# Shaping a nanobody around a methionine on gamma-glutamylcyclotransferase

A methionine, flanked by other nonpolar side chains and a glutamate, marked the helical site that this nanobody faced on gamma-glutamylcyclotransferase from Alphaproteobacteria. All structures and binding effects described here were inferred by computation, not observed in experiments.

Target sequence: MDHLFVYGSLQPGEANELVMKGIGGEWRKATIKGRWHEEGWGYVNHGLRGMVVDADGQEISGYIFTSSNLKSHWAMLDEFEGSDYERVETSAICPNGESVGVYVYALKRG

Starting nanobody: EVQLVESGGGLVQAGGSLRLSCVASGITIKDDQMAWYRQPPGNERDWVATIVGDLKIYADSVKGRFTVSRDNAKNTLYLQMNSLEPEDTATYYCWDTTKNIWGQGTLVTVSS

Structure prediction before any mutation:
Amino acid sequence: MDHLFVYGSLQPGEANELVMKGIGGEWRKATIKGRWHEEGWGYVNHGLRGMVVDADGQEISGYIFTSSNLKSHWAMLDEFEGSDYERVETSAICPNGESVGVYVYALKRG
Amino acid sequence: EVQLVESGGGLVQAGGSLRLSCVASGITIKDDQMAWYRQPPGNERDWVATIVGDLKIYADSVKGRFTVSRDNAKNTLYLQMNSLEPEDTATYYCWDTTKNIWGQGTLVTVSS
Repeated sequence: MDHLFVYGSLQPGEANELVMKGIGGEWRKATIKGRWHEEGWGYVNHGLRGMVVDADGQEISGYIFTSSNLKSHWAMLDEFEGSDYERVETSAICPNGESVGVYVYALKRG
Repeated sequence: EVQLVESGGGLVQAGGSLRLSCVASGITIKDDQMAWYRQPPGNERDWVATIVGDLKIYADSVKGRFTVSRDNAKNTLYLQMNSLEPEDTATYYCWDTTKNIWGQGTLVTVSS
């Protein structure tokens, strides 16, 4: 089982939710610590801010997507997110206080 | 019986084109996420392309040369391959990721 934290267009009810629906998995609300930046393809083309992981940053709301199928889809997801983003590891906090290790697509720095 | 059957593979000169077909029977693919993978000789299976709804996503190595498409009336997934190179030689597999069903593969050989 791998975990992906989703905070943009791949979320349930958002523009590209069908991508995650086609992978199949379970959703849980959660937060991570990060900072919003006004860069990246989403911001330039759709006004969506990009996010960087920052343990001293603000709470970023989103969802943990959990699936045994994620391993077969990482190459596709990496390409979908594009070259401005990289897949990194962080911790997400669930409403019950549980800390879960997750992957997340965050803006590349540098 | 549920199956995906690829066809259209064969021997082609570098620079040439092929169109692969993947015909589904026993299921309807129109609402599914579908993908093409390939396995070069002696190597692991690599992702090539994915289609879901109107979204089409390609591996960098094939972007601009390959096009995935779907004909819902024929329940068929396609891969149009242009500007083929010897490195494209592989067995190509169709995958319904939503239902987790793989085809048997079709061999593409690109000669220099």

Numbering runs sequentially along each chain, without an antibody scheme. Each mutant was built from and compared with the best design so far, called the reference.

## CDR3 and CDR1 around target G22

The first mutant, Y58->K/T97->I, replaced a CDR2 tyrosine that grazed target E79 and a CDR3 threonine that rested on target H73 and hydrogen-bonded to the backbone of target G22. Predicted affinity decreased sharply. No reliable binding geometry emerged, and neither mutation could be blamed individually.

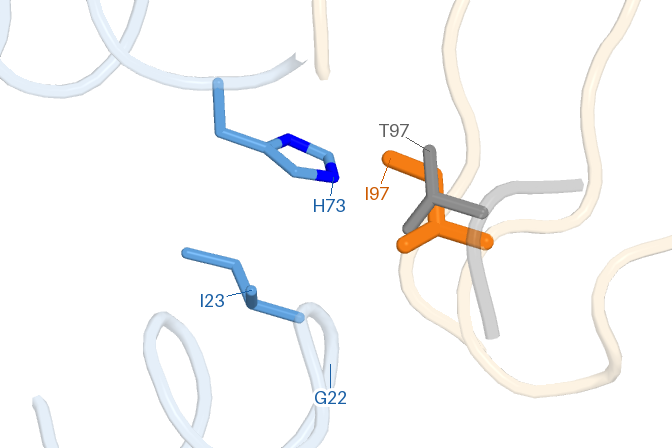
T97->I beside target G22, I23 and H73, with the old side chain gray, the new one orange and target residues blue. Only one of the repeated predictions is pictured each time, with dashes for its possible hydrogen bonds; the text follows the consensus of the predictions, so the two can differ.

T97->V changed only that threonine, the partner of target G22 and H73. It was predicted to be deleterious, and the nanobody's placement became uncertain. Valine resembles threonine in shape but has a methyl for the hydroxyl, suggesting that polarity mattered here.

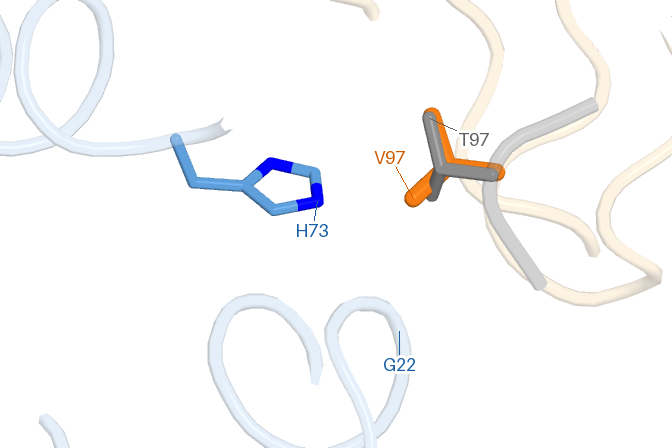
T97->V beside target G22 and H73.

Q33->M/I57->V altered a CDR1 glutamine, which lay against target G22 and hydrogen-bonded to the backbone of target V19, and a CDR2 isoleucine touching target M76, E79 and F80. Predicted affinity increased, making this mutant the reference. M33 gave up the hydrogen bond but reached target V19, G22 and M76, while V57 kept the isoleucine's partners. A flexible nonpolar chain spanning both helices plausibly helped, although neither mutation was tested alone.

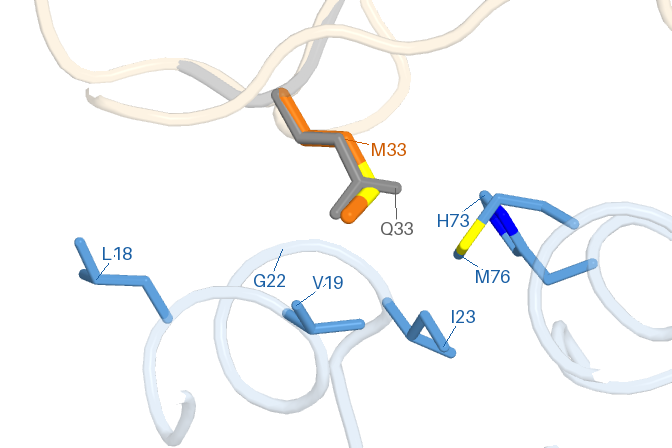
Q33->M among target L18, V19, G22, I23, H73 and M76.

T97->S removed a methyl from the threonine that still met target G22 and H73. The change was predicted to be neutral and was not kept. Serine only brushed those residues, without a steady hydrogen bond, while binder M33 gained target I23. Set beside valine, this suggested that a small polar side chain mattered more than that particular bond.

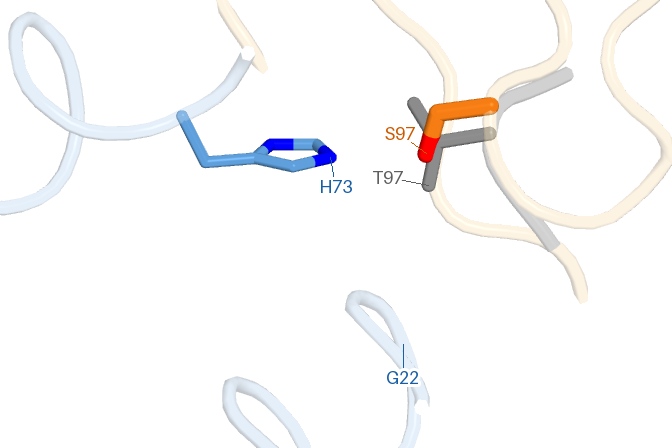
T97->S next to target G22 and H73.

## CDR2 across target M76, E79 and F80

V52->L/V57->I enlarged two valines, the first touching target L18 and V19, the second target M76, E79 and F80. Predicted affinity was essentially unchanged, so the reference stayed. Both larger residues kept the same partners, apparently finding no useful new surface.

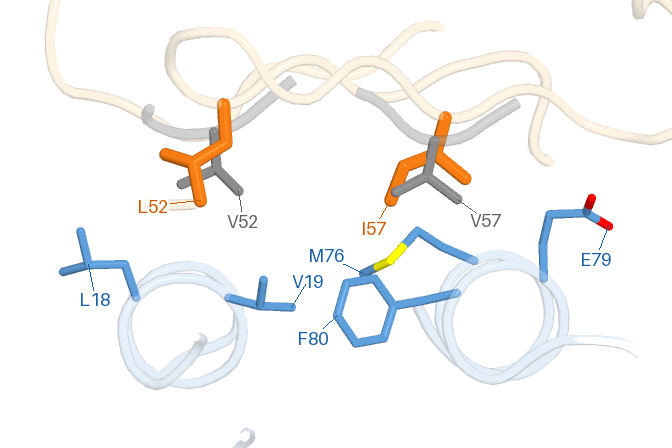
V52->L/V57->I with target L18, V19, M76, E79 and F80.

In V57->F/T98->N, the valine on target M76, E79 and F80 became aromatic, and a CDR3 threonine skimming target G22 became an amide. This pair was predicted to be neutral and was set aside. F57 held target M76 and F80 but not E79, N98 grazed target K21 and G22, and binder L55 lost target F80. The ring seemed to fit, perhaps at its neighbor's expense.

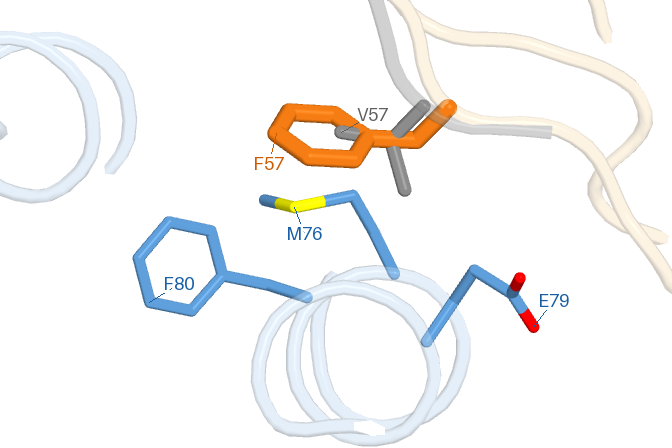
V57->F with target M76, E79 and F80.

Y58->E/A59->K exchanged the tyrosine at the fringe of target E79 and an alanine with no lasting target contact. The pair was predicted to be beneficial and became the reference. Both new residues only brushed E79; elsewhere, binder M33 gained target I23 and binder T97 lost its hydrogen bond. These contacts did not readily explain the gain.

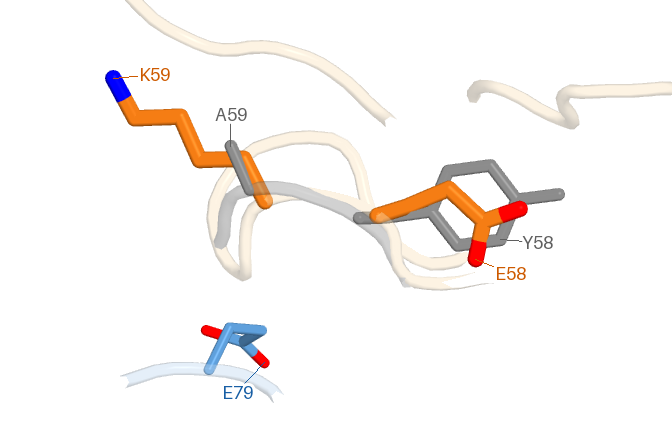
Y58->E/A59->K near target E79.

T50->A/E58->D shortened a CDR2 threonine lying against target M76 and the new glutamate near target E79. Predicted affinity decreased steeply, and no dependable complex was modelled. Lost cover for M76 was a plausible cause, though the aspartate could also have contributed.

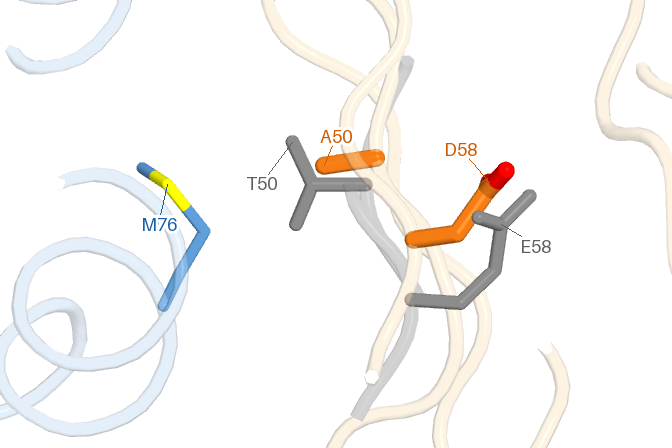
T50->A/E58->D with target M76.

L55->P/T98->I replaced the CDR2 leucine on target F80 and the threonine at the edge of target G22. The combination was predicted to be strongly deleterious, leaving the binding geometry unresolved. Proline restricts the backbone and may have distorted CDR2, but its effect was not separated from that of I98.

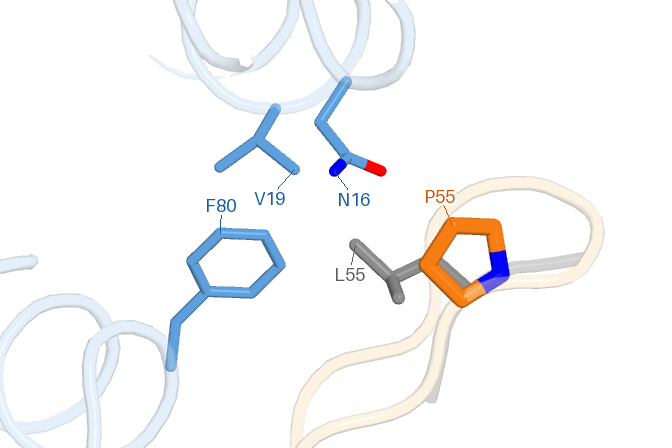
L55->P near target N16, V19 and F80.

V57->N/T98->V changed the valine contacting target M76, E79 and F80, along with the threonine beside target G22. A large decrease in predicted affinity followed, with no trustworthy placement. An amide is costly to bury against methionine and phenylalanine, which offered one explanation, although V98 may have shared the blame.

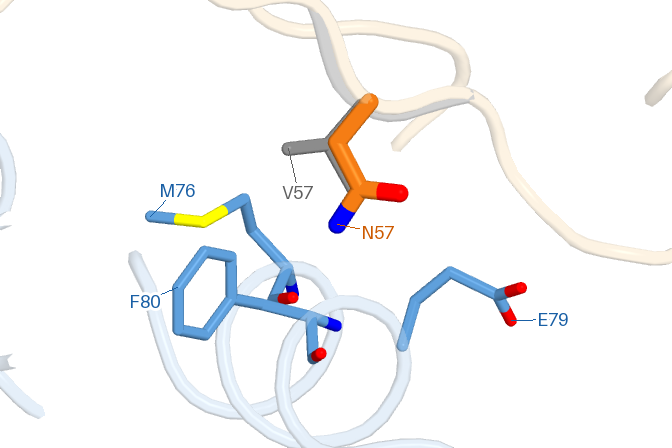
V57->N laid onto the earlier design's pose, with target M76, E79 and F80.

## The flanks at target F80 and S72

L55->F/T97->I altered the leucine on target F80 and the threonine on target H73. Predicted affinity decreased greatly. F55 reached target V19, M76 and F80, and I97 kept H73, but binder M33 lost V19 and M76 while binder V57 lost F80. The ring may have displaced its neighbors, and position 97 had again lost its hydroxyl. A residue can gain contacts while the interface as a whole suffers.

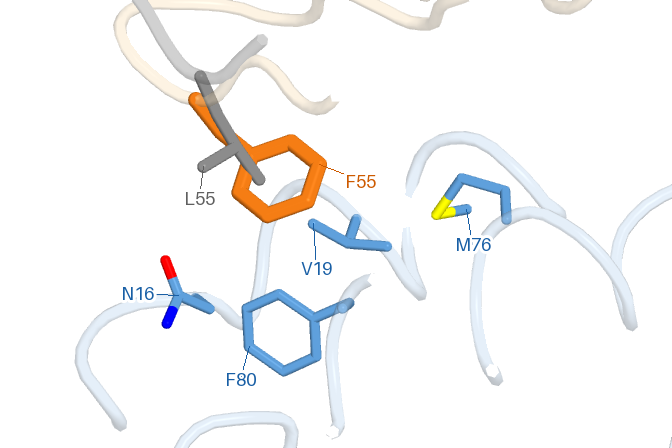
L55->F among target N16, V19, M76 and F80.

W95->D swapped the CDR3 tryptophan resting on target S72 for a small acid. It was predicted to be deleterious. Aspartate made no lasting contact, binder Y37 lost its hydrogen bond to the S72 backbone, and binder V57 lost target M76. The tryptophan's bulk probably helped seat the surrounding interface.

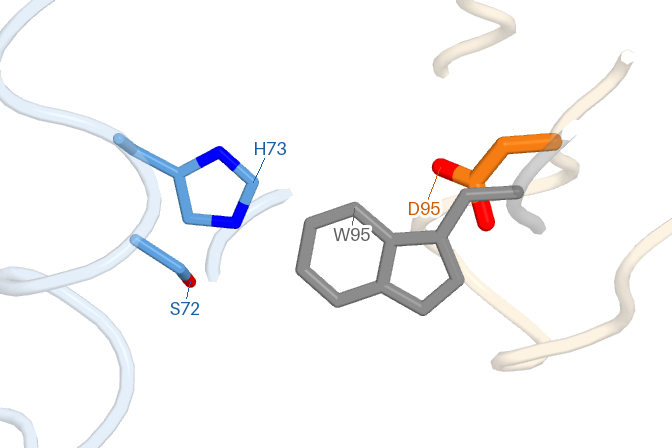
W95->D near target S72 and H73.

## The CDR2 turn and its neighbors near target L18 and V19

G53->N/V57->L replaced a glycine that had no stable target partner and the valine on target M76, E79 and F80. Predicted affinity decreased. N53 grazed target L18, L57 kept M76 and F80 but not E79, and binder V52 lost target V19. Either added side-chain volume could have shifted the loop.

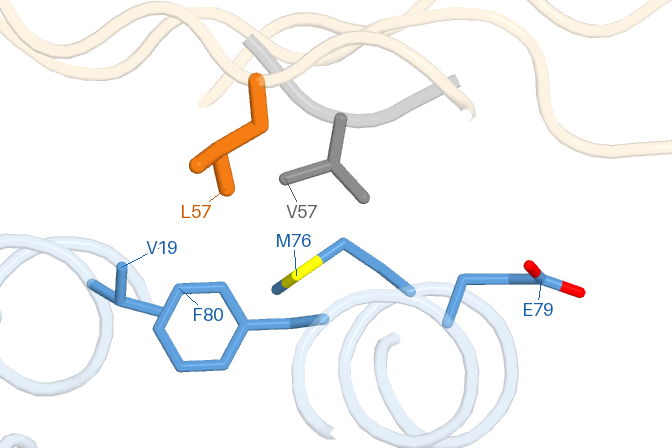
V57->L with target V19, M76, E79 and F80.

G53->L/V57->T revisited the same unengaged glycine and the same valine on target M76, E79 and F80. This mutant was predicted to be highly deleterious. L53 reached target L18, but T57 retained only E79, and binder V52 again lost target V19. A hydroxyl at 57 probably suited the nonpolar patch poorly, though removing the glycine may also have hurt.

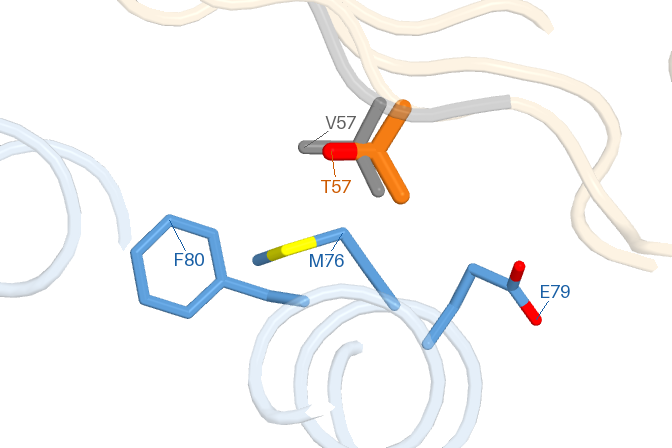
V57->T with target M76, E79 and F80.

K56->T changed a CDR2 lysine that made no persistent contact with the target. Predicted affinity held about level, and the reference was retained. Threonine found no partner either, consistent with a position outside the interface.

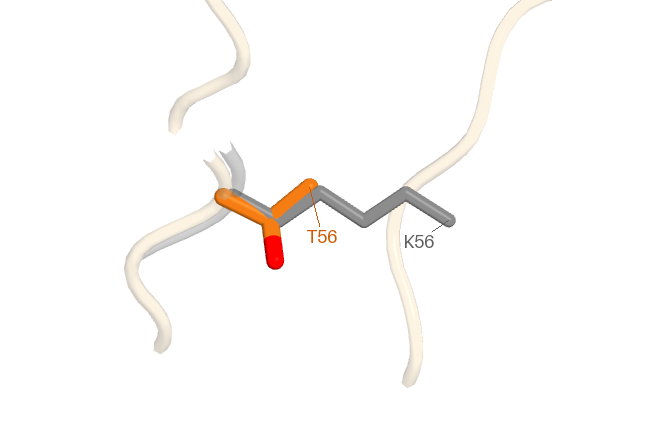
K56->T, with no target residue close enough to be drawn.

G53->P altered only the glycine, which lacked a steady target contact. The decrease in predicted affinity was large, even though proline settled against target L18. All three replacements of G53 had appeared in poorer mutants, suggesting that the turn needed glycine's backbone freedom, but only proline was tested alone.

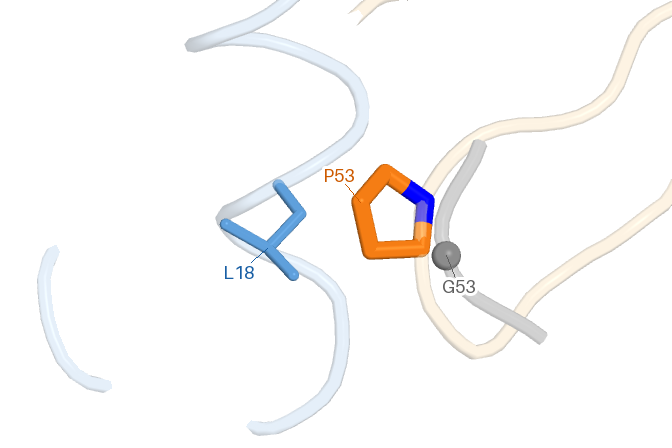
G53->P beside target L18.

L55->I moved the branch point of the side chain touching target F80. Predicted affinity increased, and this mutant became the reference. I55 kept F80 and added target N16 and V19. Its shape apparently bridged the two sides of the site without the neighboring losses seen in the phenylalanine mutant.

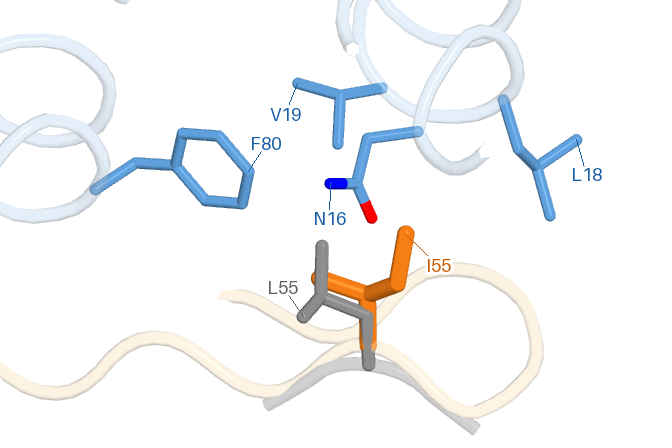
L55->I among target N16, L18, V19 and F80.

V52->L lengthened the valine lying on target L18 and V19. It was predicted to be strongly deleterious and was dropped. L52 kept only L18, while binder I55 lost target N16 and F80. Leucine had been tolerated earlier alongside binder L55 and I57, so its effect seemed to depend on its neighbors, perhaps through crowding of I55.

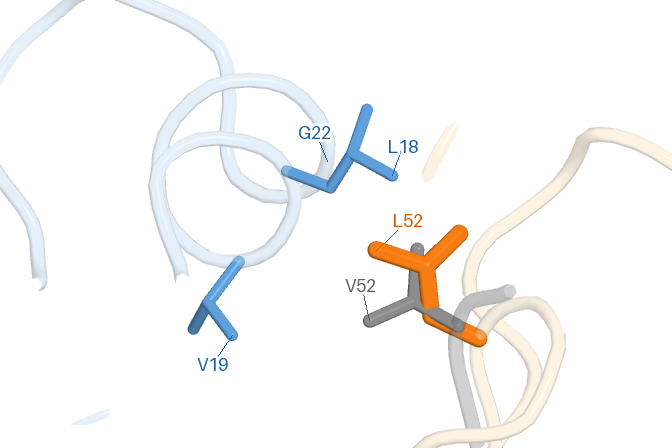
V52->L near target L18, V19 and G22.

## The whole interface

The best design carried Q33->M/L55->I/I57->V/Y58->E/A59->K. Its predicted affinity was far higher than that of the starting nanobody, and its interface was modelled with confidence.

Final nanobody: EVQLVESGGGLVQAGGSLRLSCVASGITIKDDMMAWYRQPPGNERDWVATIVGDIKVEKDSVKGRFTVSRDNAKNTLYLQMNSLEPEDTATYYCWDTTKNIWGQGTLVTVSS

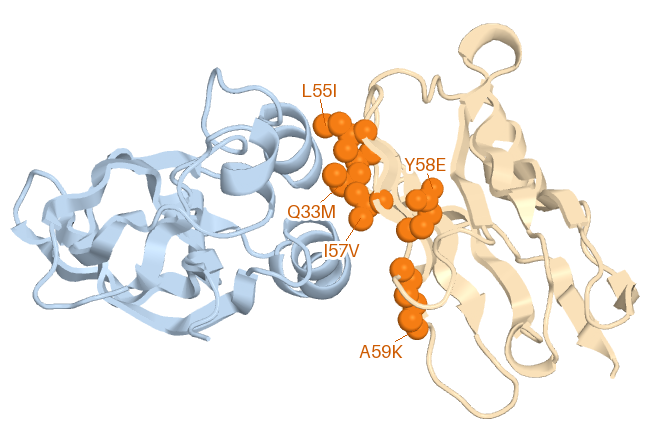
The final complex, with the target pale blue, the binder pale orange and side chains that differ from the start as orange spheres.

The predictions favored closely fitted, mostly nonpolar cover for target L18, V19, M76 and F80. On the binder, that meant a flexible methionine at 33, threonine at 50, compact valine at 52, isoleucine at 55 and a hydrophobic residue such as valine at 57. Facing target S72 and H73, they favored bulky W95 and a small hydroxyl-bearing residue at 97. Binder E58 and K59 were favored as a pair, for unclear reasons.

The binder's framework supplied contacts that were never varied: Y37 hydrogen-bonded to target S72, W47 covered target A75, M76 and E79, and K63 formed a salt bridge with E79. Binder D60 made a backbone hydrogen bond with that glutamate despite their like charges.

The predictions disfavored proline at 53, aspartate at 95, a purely nonpolar residue at 97 and leucine at 52 beside I55. With less certainty, because the mutations came in pairs, they also argued against other replacements of G53, polar residues at 57, alanine at 50, and proline or phenylalanine at 55.